The target is large ribosomal subunit protein bL21 from Ureaplasma parvum serovar 3. Its site is a short run of strand flanked by acidic loops, with a small contribution from another strand.

Target sequence: MFAIFQTGGKQYKVQQGEKIYVEKLDLEVGSKISFDQVIMVEGSVGTPFVKNAVVNATVIKQGKQKKINIIKFKSKKHHLKRQGHRQPYTQLVIDSISVK

The binder is an antibody Fv, starting from these chains: VH: QLQLQESGPGLVKPSETLTLTCTVSGGSISTGHLRWVWIRQPPGKGLEWIGHIGRYIIPSYNPSLKSRVTVSVDTSKNQFSLKLNSVAATDTALYYCARSGSKTTNRAFDIWGQGTLVTVSS VL: QSALTQPASVSGSPGQSITISCTGTSSDVGYSDYVSWYQQHPGKAPELMIYKASKRPSGVSDRFSGSKSGNTASLTISGLQAEDEADYYCSSRADVNTRVFGGGTKLTVL

Numbering is sequential along each chain and follows no antibody scheme. On the target, the site comprises the loop from Leu25 to Val29, the strand from Gly30 to Ser34, loop residues Asp36 and Gln37, and Asn56. Every structure here is a prediction, and every outcome comes from comparing computed interfaces rather than from measurement.

## Heavy-chain R107K

The R107K mutation in CDR-H3 is predicted to make the binder about as sticky toward the target as before. Arginine forms a salt bridge with target Glu28 and a hydrogen bond to the backbone of target Asp26, whereas lysine only grazes Asp26. Heavy-chain Arg35 also loses its bridge to target Glu28, but light-chain Tyr31 and Arg93 take up that acid, which may compensate. The starting design stays.

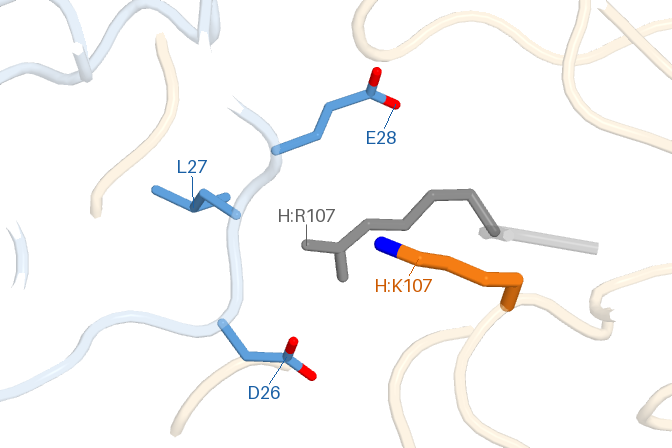
Heavy-chain R107K beside target Asp26, Leu27 and Glu28, with the old side chain gray, the new one orange and target residues blue. Here and below, any dashes link polar atoms that lie close in one sampled model; the text counts only contacts that most of the models share.

## Heavy-chain I58S

Here is how the I58S mutant in CDR-H2 fares: it is predicted to bind far better. Both residues make a backbone-to-backbone hydrogen bond with target Lys32. The isoleucine side chain simply rests against the target, while serine adds hydrogen bonds to target Ser34 and the backbone of Ile33 and Ser34. Light-chain Asn97 also gains a bond to the target Lys32 backbone. A small hydroxyl side chain seems to suit the strand's exposed polar groups, and this becomes the best design so far.

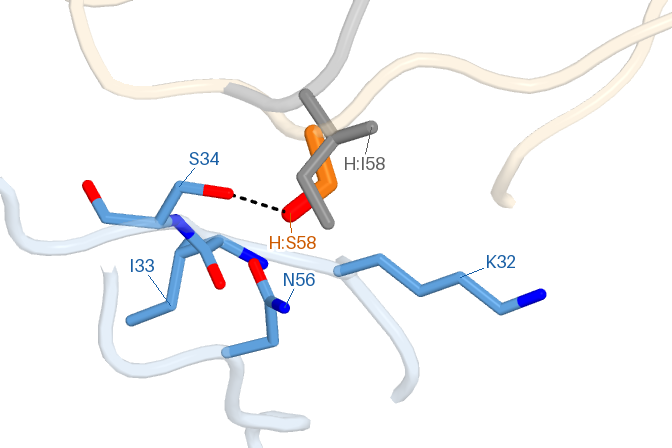
Heavy-chain I58S with target Lys32, Ile33, Ser34 and Asn56.

## Heavy-chain S58F

As a result of S58F, predicted affinity decreases. Phenylalanine keeps the backbone bond to target Lys32 and reaches target Asn56, but gives up the hydrogen bonds to Ile33 and Ser34. The added packing apparently does not repay that loss.

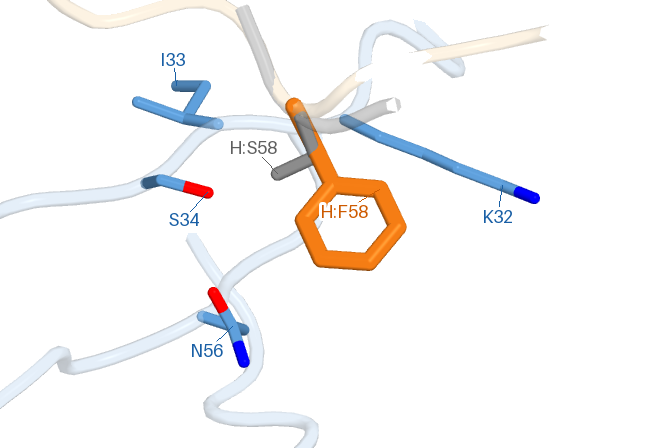
Heavy-chain S58F with target Lys32, Ile33, Ser34 and Asn56.

## Heavy-chain S58Y

For the S58Y mutant, the computed strength of binding shrinks sharply. Tyrosine makes the same contacts as phenylalanine, and light-chain Asn97 loses its bond to the target Lys32 backbone. A hydroxyl at the far end of a ring is probably too remote to replace serine's.

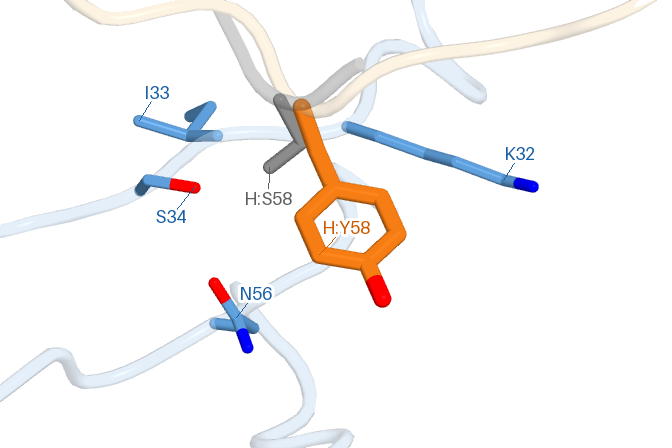
Heavy-chain S58Y with target Lys32, Ile33, Ser34 and Asn56.

## Heavy-chain I57L

Grafting I57L onto the best design so far greatly loosens its modelled grip. This CDR-H2 isoleucine only brushes target Leu27, Lys32 and Ile33, yet with leucine the binder cannot be placed reliably. Such light contacts do not explain the result; perhaps the branching of isoleucine helps shape the loop.

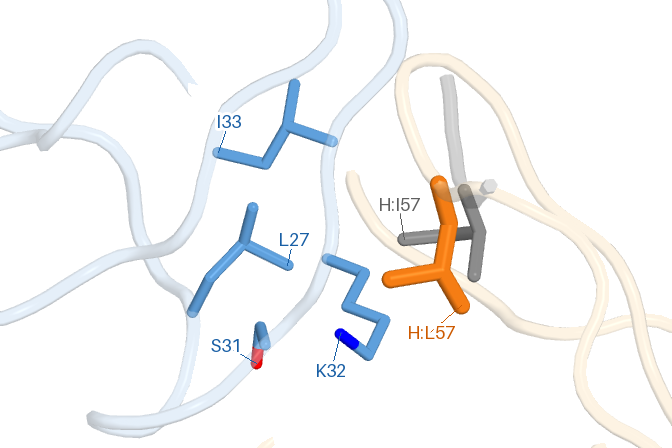
Heavy-chain I57L near target Leu27, Ser31, Lys32 and Ile33.

## Light-chain N97L

In the prediction, N97L in CDR-L3 renders the binder far less sticky. Asparagine hydrogen-bonds to the backbone of target Gly30 and Lys32 and lies against Ser31 and Lys32. Leucine is similar in size but has no amide to offer the strand, which may be why no dependable complex emerges.

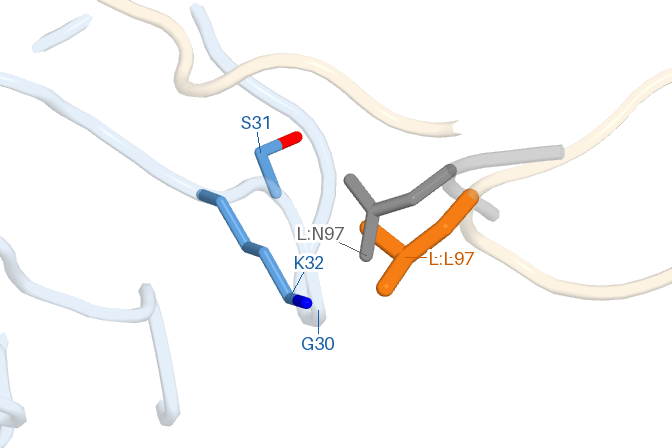
Light-chain N97L with target Gly30, Ser31 and Lys32.

## Heavy-chain R55Y

The R55Y mutant in CDR-H2 is expected to bind the target worse. A salt bridge with target Asp36 gives way to a hydrogen bond with target Gln37, and heavy-chain His33 loses its packing against target Leu27. A neutral bond appears to be a poor trade for the charge pair.

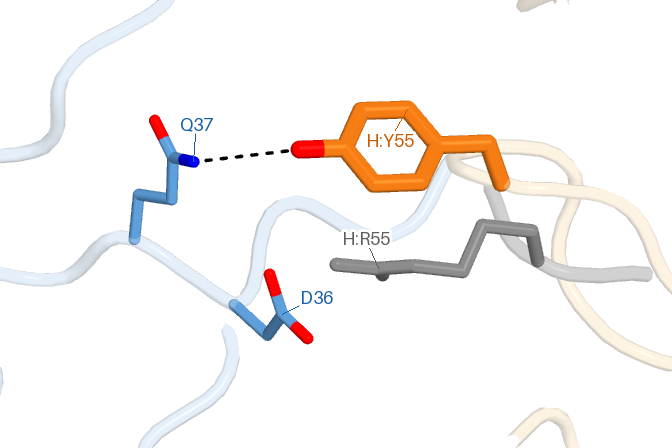
Heavy-chain R55Y with target Asp36 and Gln37.

## Heavy-chain S58W

With S58W, computed affinity falls steeply. Where serine bonds closely to the target strand from Lys32 to Ser34, the tryptophan mutant has no trustworthy placement. The bulky indole probably cannot reproduce that polar fit.

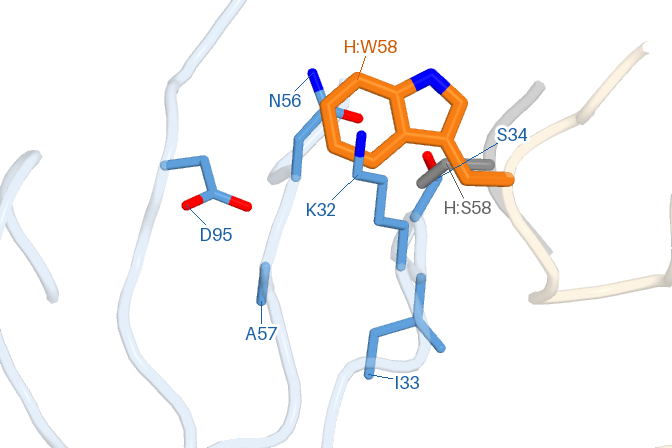
Heavy-chain S58W with target Lys32, Ile33, Ser34, Asn56, Ala57 and Asp95.

## Heavy-chain R107H

For the R107H mutant, predicted binding strength drops greatly. Arginine supplies a salt bridge to target Glu28, and with histidine the binding arrangement becomes uncertain. Lysine loses that bridge in the starting design without penalty, so positive charge may matter more than the particular contact. Histidine is shorter and mostly neutral.

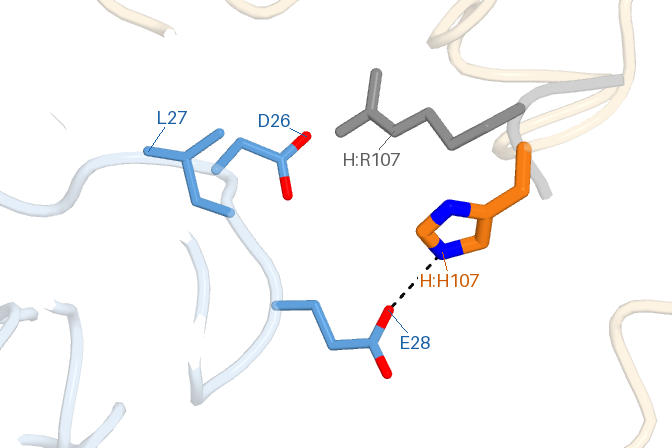
Heavy-chain R107H with target Asp26, Leu27 and Glu28.

## Heavy-chain Y56V

Adding Y56V to the best design so far leaves its predicted grip essentially unchanged. Tyrosine and valine make the same backbone-to-backbone hydrogen bond from CDR-H2 to target Ser34, so the ring seems dispensable. With nothing gained, tyrosine stays.

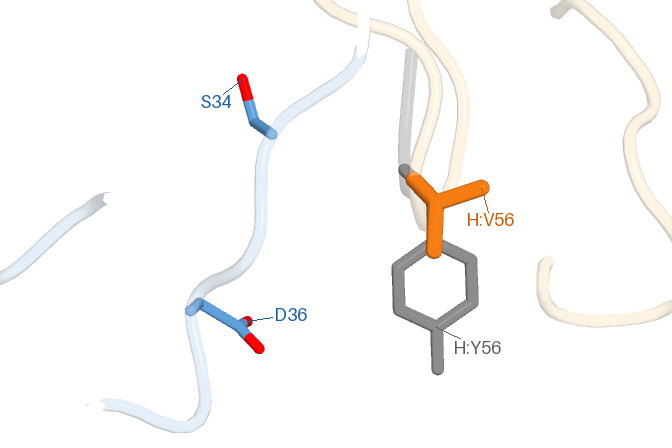
Heavy-chain Y56V near target Ser34 and Asp36.

## Heavy-chain Y56F

Y56F leaves the modelled binder about equally sticky. The backbone bond to target Ser34 again survives, as one would expect of a contact that uses no side-chain atoms. This mutation is not carried forward either.

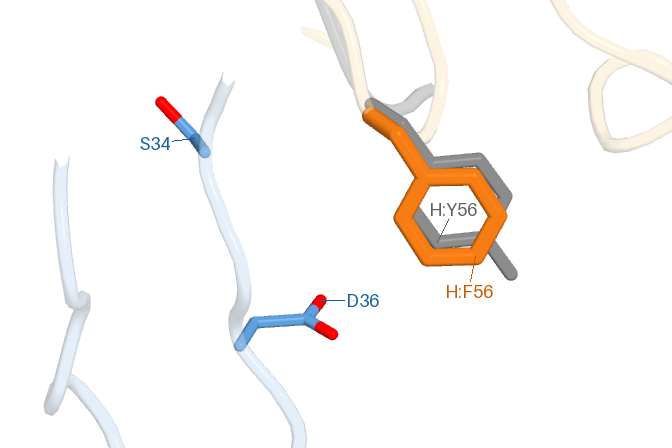
Heavy-chain Y56F near target Ser34 and Asp36.

## Heavy-chain S58V

Now take the S58V mutant: it is predicted to bind far worse. Serine's contacts with target Ile33 and Ser34 give way to a complex that cannot be modelled with confidence. Valine is fairly small but branched and nonpolar, which suggests that modest size is not enough.

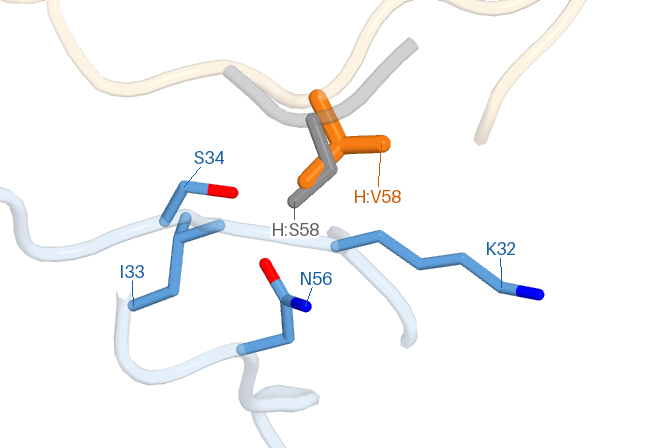
Heavy-chain S58V with target Lys32, Ile33, Ser34 and Asn56.

## Light-chain N97W

As a result of N97W, expected affinity decreases sharply. As with leucine, no reliable binding geometry is found. Since a similar-sized and a much larger replacement both fare badly, the likely requirement is the asparagine amide that can bond to the backbone of target Gly30 and Lys32.

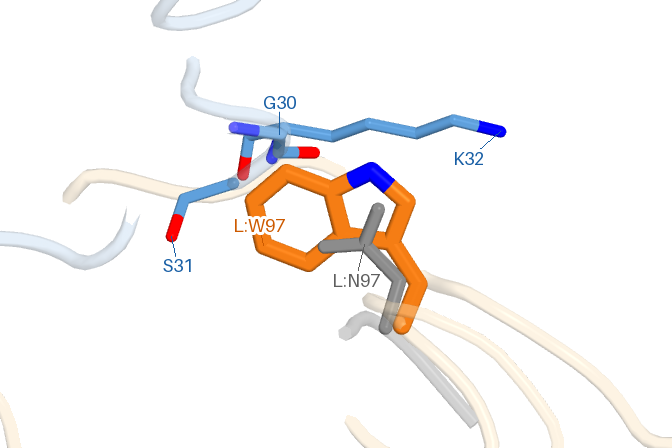
Light-chain N97W laid onto the earlier design's pose, with target Gly30, Ser31 and Lys32.

## Heavy-chain H33F

For the H33F mutant in CDR-H1, the predicted strength of binding grows greatly. Histidine rests against target Leu27, while phenylalanine covers both Leu25 and Leu27. These leucines offer a hydrophobic patch within an acidic loop, and a nonpolar ring plausibly matches it better than an imidazole. H33F joins I58S in the best design so far.

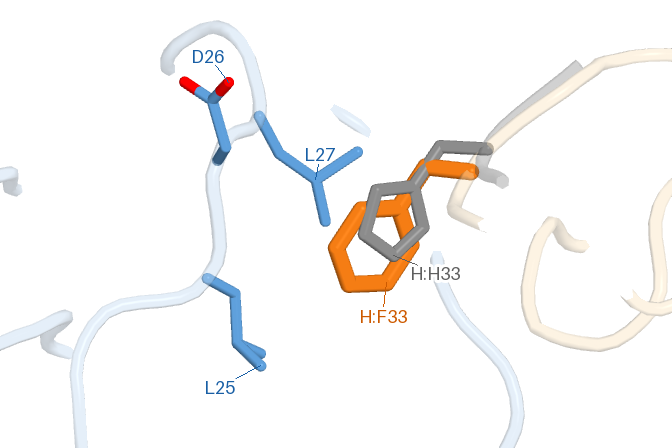
Heavy-chain H33F with target Leu25, Asp26 and Leu27.

## Heavy-chain I57K

Grafting I57K onto the best design so far severely loosens its computed grip. Lysine replaces isoleucine's glancing contacts with a salt bridge to target Asp36, but heavy-chain Arg55 loses its own bridge to that residue. Heavy-chain Ser58 also loses its bonds to the backbone of target Lys32 and Ile33, although heavy-chain Tyr56 gains some packing. The new bridge seems merely to replace an existing one while disturbing the hold on the strand.

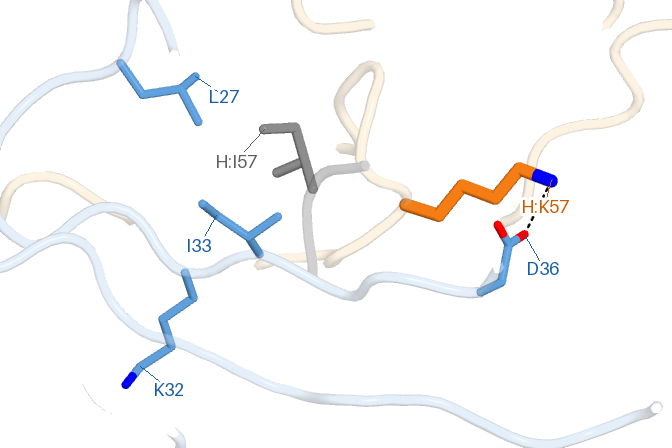
Heavy-chain I57K with target Leu27, Lys32, Ile33 and Asp36.

## Heavy-chain K103H

K103H in CDR-H3 is predicted to render the binder less sticky. Histidine still lies against target Asp26 and Glu28 but lacks lysine's salt bridge to Asp26. A new hydrogen bond from heavy-chain Arg35 to target Ser31 apparently does not make up for the missing charge.

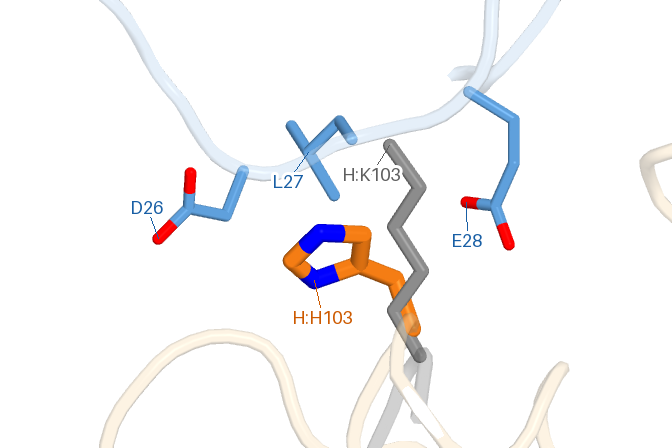
Heavy-chain K103H with target Asp26, Leu27 and Glu28.

## Heavy-chain N106G

As for the N106G mutant in CDR-H3, it is computed to bind better. Neither residue makes a steady contact with the target, so contacts do not explain the gain. Glycine may allow a loop shape that suits neighbouring heavy-chain Lys103 and Arg107. The mutation is carried forward.

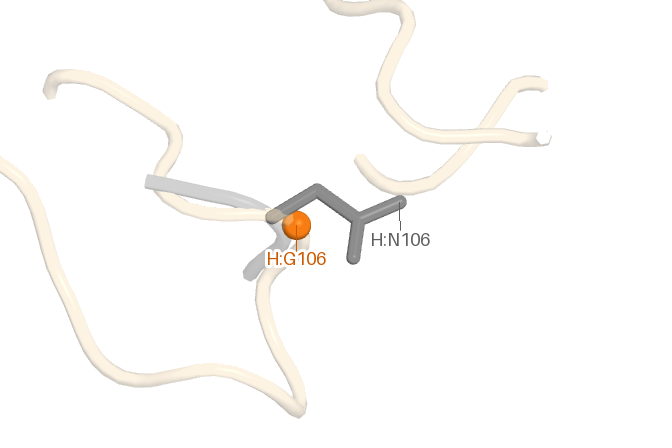
Heavy-chain N106G, with no target residue close enough to be drawn.

## Heavy-chain S58G

With S58G, predicted affinity decreases greatly. Glycine keeps the backbone bond to target Lys32 but loses serine's packing and its hydrogen bonds to target Ile33 and Ser34. Light-chain Asn97 also lets go of the target Lys32 backbone. Serine therefore seems to contribute through its hydroxyl as well as its small size.

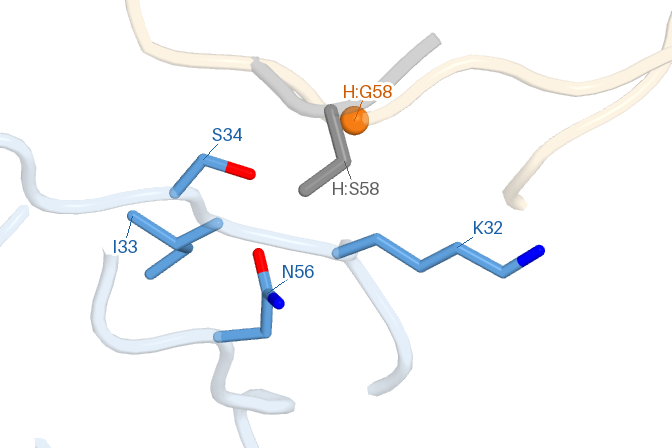
Heavy-chain S58G with target Lys32, Ile33, Ser34 and Asn56.

## What the target wants

The best design overall carries heavy-chain H33F, I58S and N106G. It is predicted to bind far better than the start, and its interface is modelled with confidence.

Final sequences: VH: QLQLQESGPGLVKPSETLTLTCTVSGGSISTGFLRWVWIRQPPGKGLEWIGHIGRYISPSYNPSLKSRVTVSVDTSKNQFSLKLNSVAATDTALYYCARSGSKTTGRAFDIWGQGTLVTVSS VL: QSALTQPASVSGSPGQSITISCTGTSSDVGYSDYVSWYQQHPGKAPELMIYKASKRPSGVSDRFSGSKSGNTASLTISGLQAEDEADYYCSSRADVNTRVFGGGTKLTVL

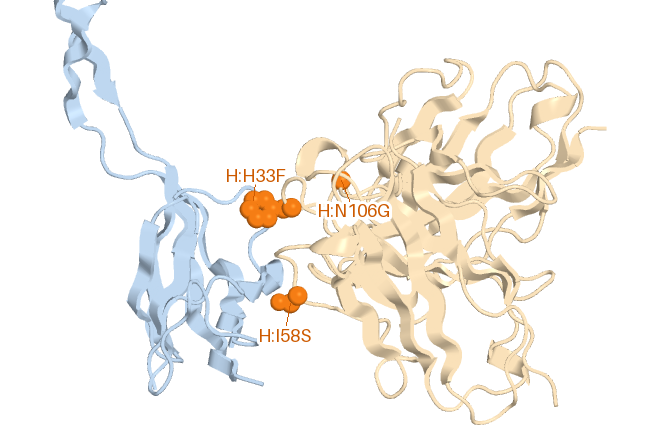
The whole final complex, with the target pale blue, the binder pale orange and the side chains that differ from the start as orange spheres.

Along the target strand, the predictions favor compact hydrogen-bonding side chains: serine at heavy-chain 58 and asparagine at light-chain 97. Heavy-chain 56 bonds through its backbone and accepts tyrosine, phenylalanine or valine. Over target Leu25 and Leu27, a nonpolar ring at heavy-chain 33 is preferred.

Around the acidic loops, the predictions favor long, positive side chains: heavy-chain Lys103 for target Asp26, heavy-chain Arg107 for target Glu28, and heavy-chain Arg55 for target Asp36. Heavy-chain Arg35 and light-chain Tyr34 also engage target Glu28, though neither is varied here. Isoleucine at heavy-chain 57 and glycine at heavy-chain 106 are favored despite little or no contact.

The predictions argue against aromatic or branched residues, or glycine, at heavy-chain 58, hydrophobic residues at light-chain 97, and leucine or lysine at heavy-chain 57. They also disfavor trading the positive charges that face the target's acids for neutral rings.